Designing a nanobody against a phytoplasma DUF2963 protein

The target is a DUF2963 domain-containing protein from Strawberry lethal yellows phytoplasma.

Target sequence: MNYQKTFYYLDGKTKRFVVEYYPDGKLNKATWFHKDGKTINCIIEYNPKTGKKTKYTKYNPDGTVFNEIYYNPNGSIKTTKKILIIHKKTYPK

Starting nanobody binder, numbered sequentially along the chain: EVQLVESGGGLVQAGESLRLSCAASGSAFSFQAVGWYRQPPGKQREGVAAISMFGDPIYAESVKGRFAISKANAKNTVYLQMNSLRPEDTAVYYCKVVYRYKDYWGQGTQVTVSS

The two are predicted to dock like this:
């Protein structure tokens, strides 16, 4: 049973990011949108005990994963997985 | 529970600078987002600047390059440095804090810029 809060650009209308919290108010994840306020740009996941990032997922405009970054407990980058060759599951002709 | 007190407003001449402060009382100031908003005379409240733990600061176009938002978490304080002030910057300035998915607003501080 998690809580969500939407953060907007200063126009108060265009969605910028949405944060999901655990019931105790600790961070679960943040979903960032492109400037259209609709298309997911990236998702950042957090360790609720430390508040530090655990994973960053960047998306292409078509919704496929562009790359992933995994973090060590101290906040330094552990691994980067670049998924440049992921094609859409179907391509006509 | 978070209560916010703005300070640093006043009457200044165009071209001068002011630094607004927003001090939080109560709980430690470990925030998801903080921002400054203003209400010009006879107008609706508008966003001025915001900073979050998740990204770089953002600014309204009318203040970009003149205003700078910052925070000192150890002091539970948010700042707005306002340089090159113009008469159109005249407004009541409010700080807003998002803590544990809730919004908290200050009572406002008046900034008046004379020509």
């Amino acid at each position: 049973m998690n809580y969500q809060k939407t953060f907007y650009y200063l126009d108060g209308k265009t969605k910028r990011f949405v944060v999901e919290y655990y019931p105790d108010g600790k961070l679960n994840k943040a979903t960032w949108f492109h400037k259209d306020g609709k298309t997911i740009n990236c998702i950042i996941e957090y360790n609720p005990k430390t508040g530090k990032k655990t994973k960053y997922t960047k998306y292409n405009p078509d919704g496929t994963v562009f790359n992933e970054i995994y973090y060590n407990p101290n906040g330094s980058i552990k691994t980067t997985k670049k998924i440049l060759i992921i094609h859409k599951k179907t391509y006509p002709k | 529970e978070v209560q916010l007190v703005e300070s640093g407003g006043g009457l200044v001449q165009a071209g001068e600078s002011l630094r607004l402060s927003c001090a939080a009382s109560g709980s430690a100031f470990s925030f998801q987002a903080v921002g400054w908003y203003r209400q010009p005379p006879g107008k609706q409240r508008e966003g001025v600047a915001a900073i979050s733990m998740f990204g770089d600061p953002i600014y309204a176009e009318s203040v970009k390059g003149r205003f700078a938002i910052s925070k000192a978490n150890a002091k539970n304080t948010v700042y707005l440095q306002m340089n090159s002030l113009r008469p159109e910057d005249t407004a009541v300035y409010y700080c807003k804090v998002v803590y544990r998915y809730k919004d908290y607003w200050g009572q406002g501080t008046q900034v008046t810029v004379s020509s």

All structures and binding effects described here come from computation, not measurement.

In round 1, given p.Tyr101Arg and p.Asp103Gly in the binder's CDR3, the variant is expected to fall far short of the running best, the starting design. Tyr101 originally packs against target Tyr3, Tyr21 and Gly25, while Asp103 forms a salt bridge with target Lys5. The variant cannot be placed reliably on the target. Losing the ring, the negative charge or both could be responsible.

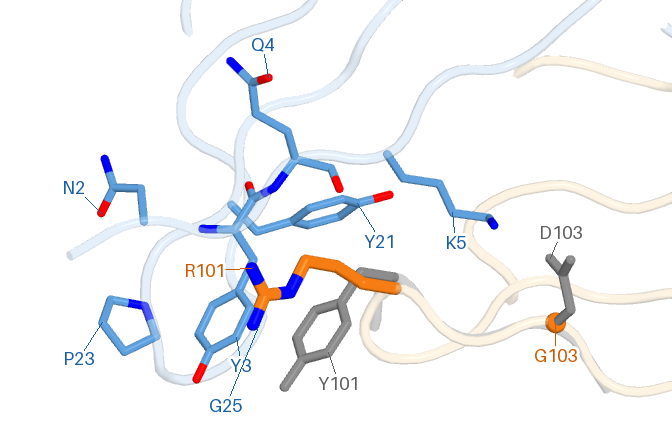
Mutations p.Tyr101Arg and p.Asp103Gly overlaid on the earlier pose, with old side chains gray, new ones orange, and target residues including Tyr3, Lys5 and Tyr21 blue. These views use one predicted model apiece and draw its polar contacts as dashes; the text follows the consensus of the predictions, so the two can differ.

Round 2 tests p.Ser52Phe in CDR2, which is predicted to bind about the same as the running best. Serine only grazes target Phe17, whereas phenylalanine rests against target Phe7, Arg16 and Phe17. The extra contact brings no evident benefit, and serine stays.

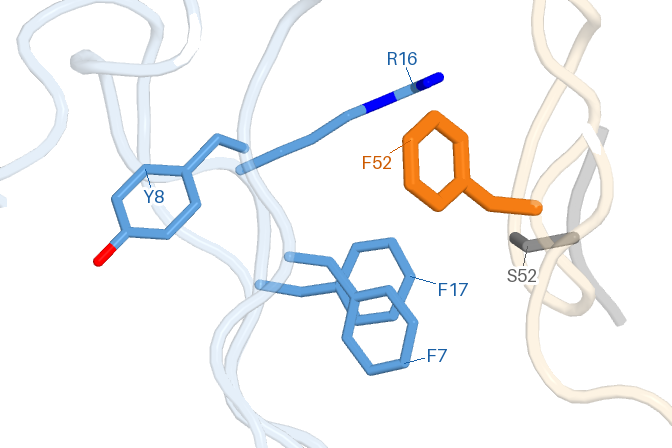
Mutation p.Ser52Phe with target Phe7, Arg16 and Phe17.

After p.Phe54Ser in CDR2 and p.Val98Leu in CDR3, in round 3, predicted binding deteriorates sharply. Binder Phe54 lies on a hydrophobic patch of target Phe17, Val19, Leu27, Trp32 and Tyr46, and Val98 meets target Lys5 and Phe7. No dependable pose emerges for the variant. Small, polar serine would cover that patch poorly, although leucine may contribute to the loss.

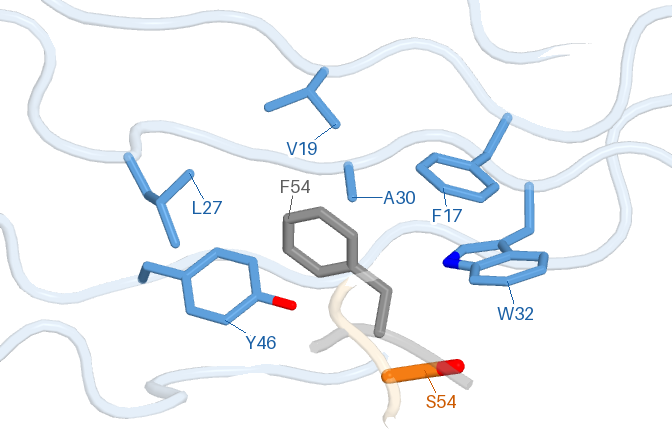
Mutation p.Phe54Ser overlaid on the earlier pose, with target Phe17, Val19, Leu27, Trp32 and Tyr46.

With p.Phe54Tyr alone in round 4, modelled binding falls steeply, and the pose is uncertain. Tyrosine keeps the ring but adds a hydroxyl, which needs both room and a hydrogen-bond partner. The hydrophobic patch may not supply these in this orientation.

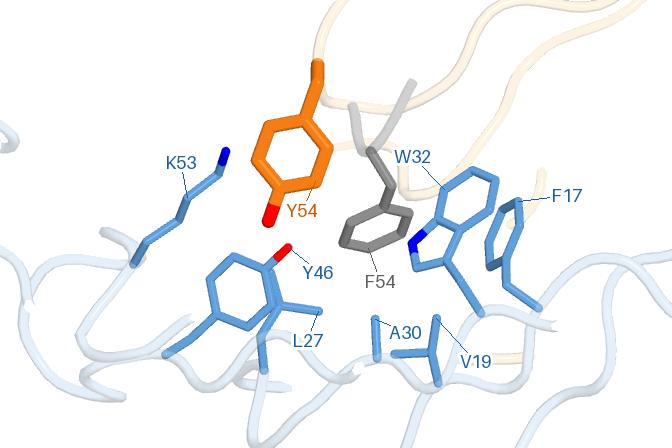
Mutation p.Phe54Tyr overlaid on the earlier pose, with target Phe17, Leu27, Trp32 and Tyr46.

As a result of p.Tyr59Asn in CDR2 and p.Asp103Ala, in round 5, much predicted affinity is lost. Binder Tyr59 merely brushes target Leu10, while Asp103 pairs with target Lys5. The variant has no reliable pose. Removing the charge is a plausible cause, but the two mutations cannot be separated.

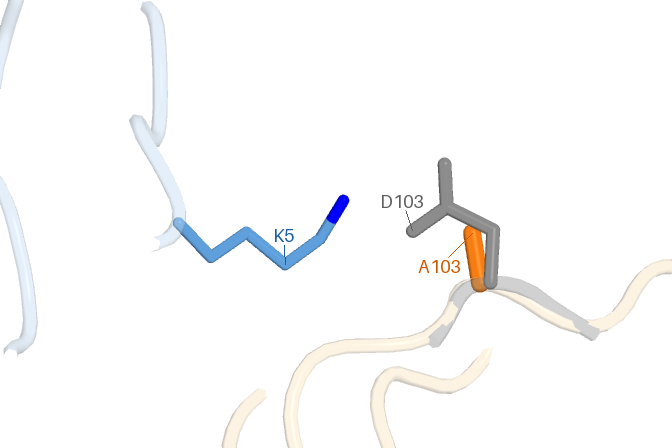
Mutation p.Asp103Ala overlaid on the earlier pose, with target Lys5.

In round 6, the computed consequence of p.Asp103Arg is weakened binding, with no settled pose. Arginine puts a positive charge where aspartate attracts target Lys5. This single mutation suggests that the salt bridge matters.

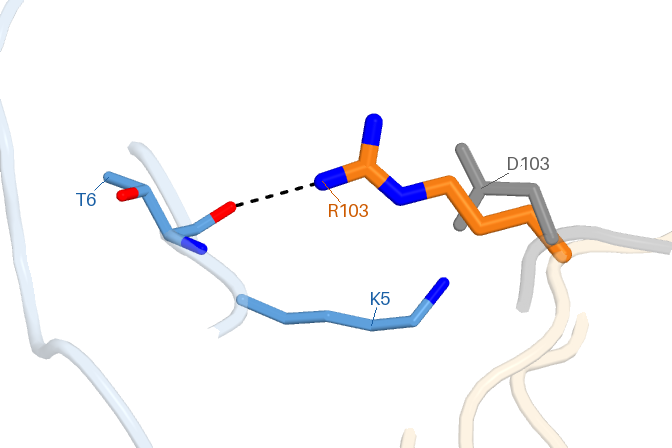
Mutation p.Asp103Arg with target Lys5 and Thr6.

Given p.Met53Tyr in CDR2, the round 7 variant is expected to bind far less well than the running best. Methionine packs against target Leu27, but the tyrosine variant finds no convincing placement. A rigid ring may not fit where a slender, flexible chain does.

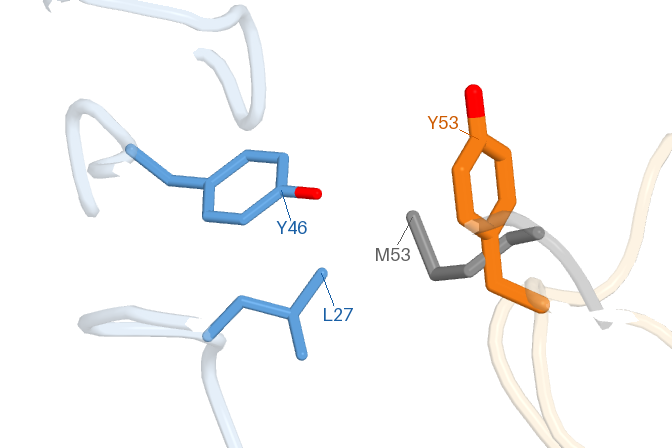
Mutation p.Met53Tyr overlaid on the earlier pose, with target Leu27 and Tyr46.

Round 8 introduces p.Ala33Leu in CDR1, which is predicted to bind better than the running best. Both side chains touch target Phe7, and the neighboring binder Gln32 now reaches target Phe7 and Leu27. Leucine may fit against the aromatic ring more snugly than alanine's lone methyl group. This variant becomes the running best.

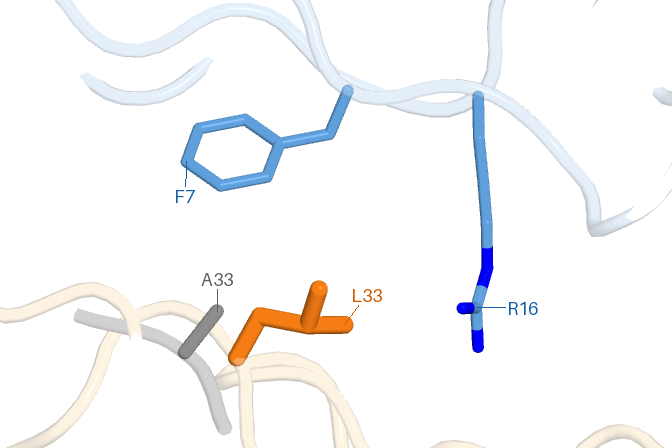
Mutation p.Ala33Leu with target Phe7 and Arg16.

After p.Arg100Tyr in CDR3, in round 9, modelled binding deteriorates. Tyrosine keeps the backbone hydrogen bond to target Tyr21 and the contact with target Gly25, but only leans on target Asp24, whose backbone arginine hydrogen-bonds. Elsewhere, binder Gln32 loses its hydrogen bond to target Tyr21, and binder Phe54 and Tyr101 part from target Ile44 and Gly25, respectively. The stiff, uncharged ring may unsettle the surrounding fit, so arginine stays.

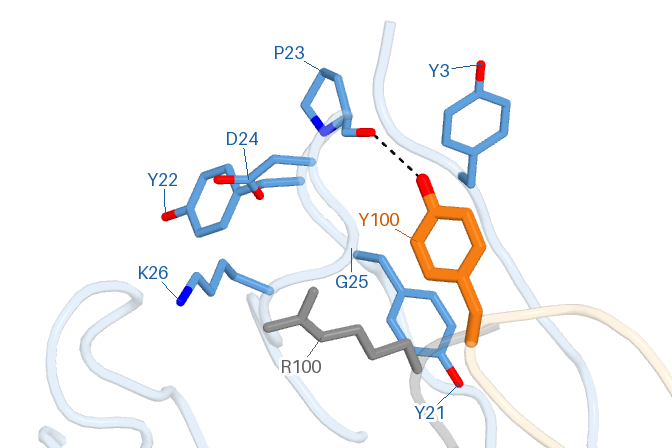
Mutation p.Arg100Tyr with target Tyr21, Asp24 and Gly25.

With p.Asp103Phe in round 10, predicted binding falls heavily, leaving no trustworthy pose. Phenylalanine cannot form the salt bridge to target Lys5. Small, positive and aromatic replacements have now all fared poorly, consistent with a need for negative charge here.

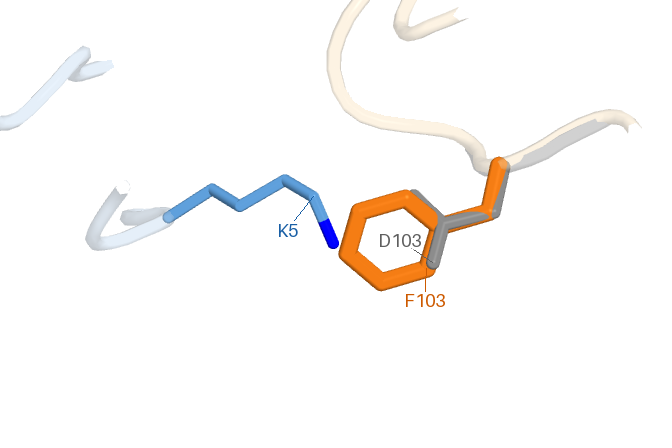
Mutation p.Asp103Phe overlaid on the earlier pose, with target Lys5.

As a result of p.Gly55Asn and p.Ile58Glu in CDR2, in round 11, computed affinity is gained. Neither residue at position 55 makes lasting contact with the target. Ile58 packs against target Tyr9, Leu10 and Arg16. Glutamate still packs against the first two, while adding a hydrogen bond to the Leu10 backbone and a salt bridge to Arg16. Binder Asp56 also gains a salt bridge to target Arg16 and contact with target Trp32, and binder Leu33 reaches target Phe17. Charge pairing is an attractive explanation, though neither mutation is tested alone. Both enter the running best.

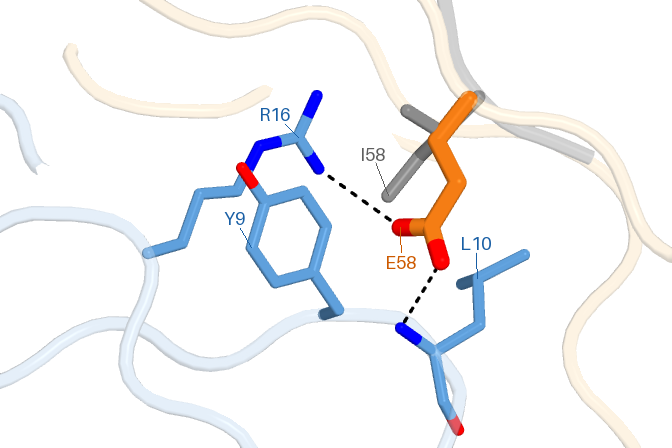
Mutation p.Ile58Glu with target Tyr9, Leu10 and Arg16.

In round 12, the predicted consequence of p.Leu33Ile and p.Glu58Gln is greatly weakened binding. Isoleucine keeps leucine's contacts with target Phe7 and Phe17. Glutamine retains the packing and backbone hydrogen bond, but touches target Arg16 without a salt bridge. Binder Gln32 loses its contact with target Phe7 and hydrogen bond to target Tyr21, and binder Met53 leaves target Phe17. The missing charge or isoleucine's branching near the backbone could be at fault, and neither mutation is kept.

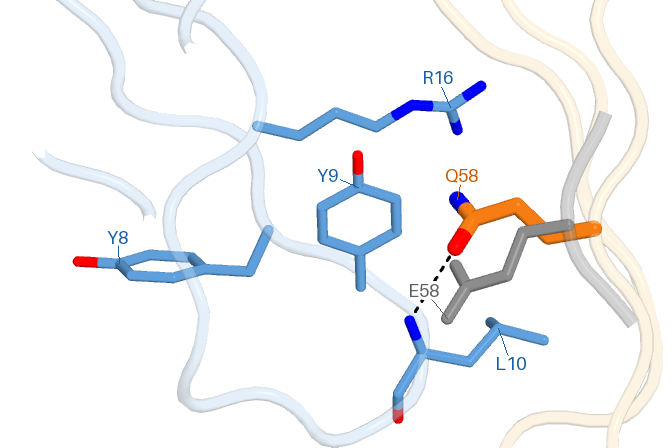
Mutation p.Glu58Gln with target Tyr9, Leu10 and Arg16.

Given p.Arg100Lys, the round 13 variant is expected to roughly equal the running best, which stays unchanged. Lysine preserves the backbone hydrogen bond to target Tyr21 and the packing on target Gly25, but not the hydrogen bond to target Asp24. That bond therefore seems dispensable. Flexibility or positive charge, which tyrosine lacks, may matter more.

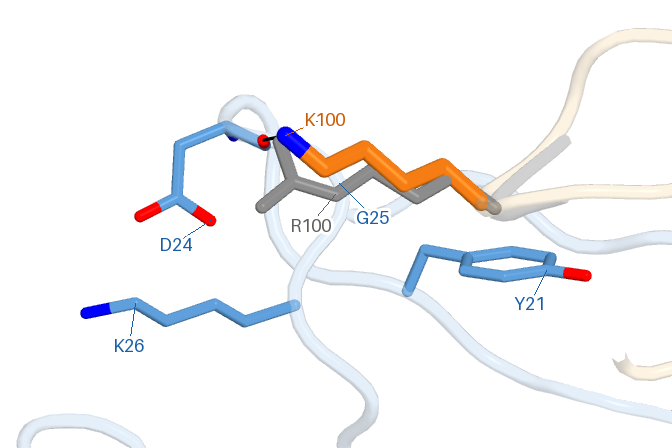
Mutation p.Arg100Lys with target Tyr21, Asp24 and Gly25.

Round 14 makes p.Lys102Arg in CDR3, which is expected to bind better than the running best. Neither side chain touches the target consistently, yet the pose shifts. Binder Gln32 trades target Phe7 and Tyr21 for Trp32, while binder Leu33 gains target Arg16 and binder Ala50 gains target Leu10. The contacts do not reveal how arginine produces this change. The variant becomes the running best.

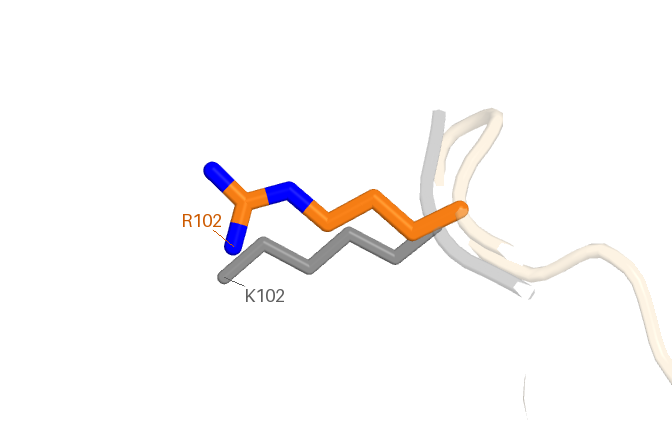
Mutation p.Lys102Arg with the old binder overlaid on the new pose, and no target residue near enough to draw.

After p.Pro57Ile in CDR2, in round 15, predicted binding remains comparable. Neither residue holds a contact with the target. Binder Ser52 parts from target Trp32 and binder Asp56 loses its salt bridge to target Arg16, without evident cost. Proline is retained.

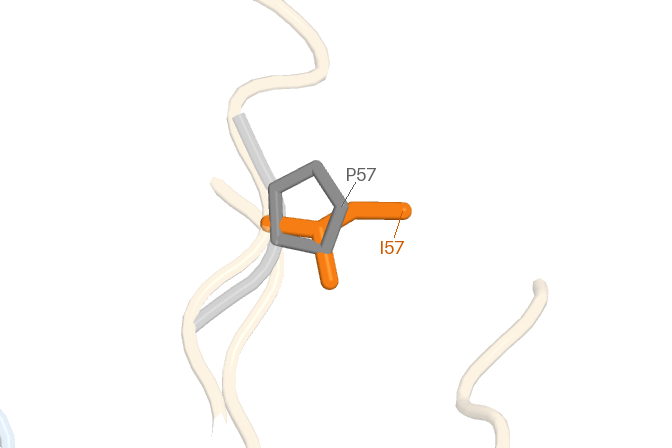
Mutation p.Pro57Ile, with no target residue near enough to draw.

With p.Leu33Met and p.Glu58Tyr in round 16, modelled binding falls. Leucine packs against target Arg16 and Phe17, whereas methionine only skims target Tyr8. Tyrosine keeps glutamate's packing on target Tyr9 and Leu10 but neither of its polar bonds. The salt bridge between binder Asp103 and target Lys5 also disappears. Either mutation could account for the decline, and both are discarded.

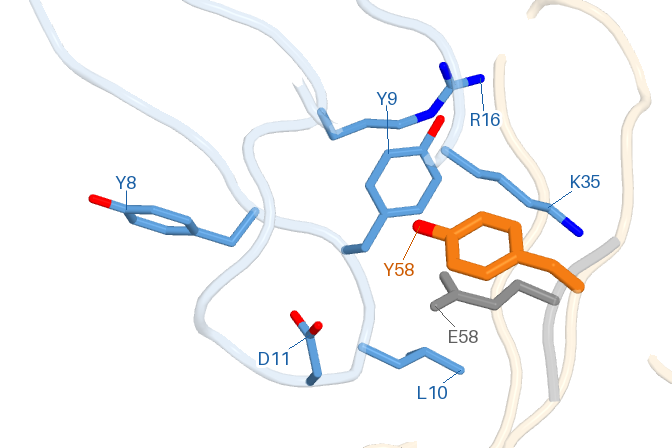
Mutation p.Glu58Tyr with target Tyr9, Leu10 and Arg16.

The best design overall comes from round 14 and carries p.Ala33Leu, p.Gly55Asn, p.Ile58Glu and p.Lys102Arg. It is predicted to bind far better than the start, with moderate confidence in the interface.

Final sequence: EVQLVESGGGLVQAGESLRLSCAASGSAFSFQLVGWYRQPPGKQREGVAAISMFNDPEYAESVKGRFAISKANAKNTVYLQMNSLRPEDTAVYYCKVVYRYRDYWGQGTQVTVSS

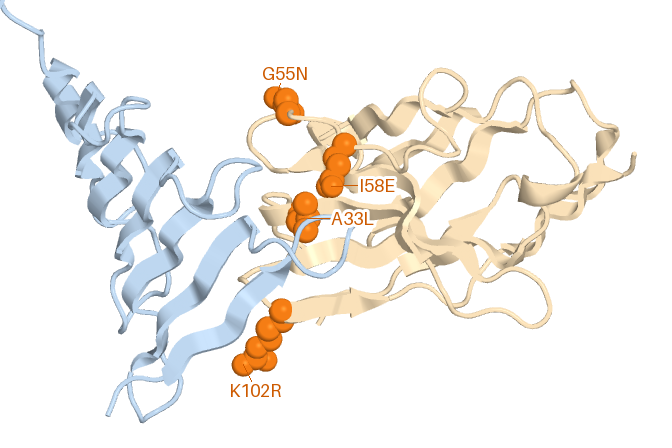
The final complex, with the target pale blue, the binder pale orange and the mutated side chains as orange spheres.

For this target, the predictions favor hydrophobic coverage of its strands together with acidic partners for its positive residues. In the final pose, binder Tyr101 covers target Phe17, Val19, Leu27, Ala30 and Tyr46, much of the patch first occupied by Phe54, and hydrogen-bonds to target Tyr21, Trp32 and Tyr46. Binder Phe54 now lies against target Trp32 and Cys42, with binder Met53 also on Trp32. Aliphatic Leu33 and Val98 of the binder meet target Phe17. Binder Asp103 pairs with target Lys5, and binder Asp56 and Glu58 with target Arg16.

The predictions also favor arginine at binder position 102, for reasons that remain unclear. They argue against replacing Asp103 and against tyrosine at binder positions 53, 54 or 100, although those trials precede the shift in pose. Replacing Leu33 and Glu58 together is disfavored in both poses.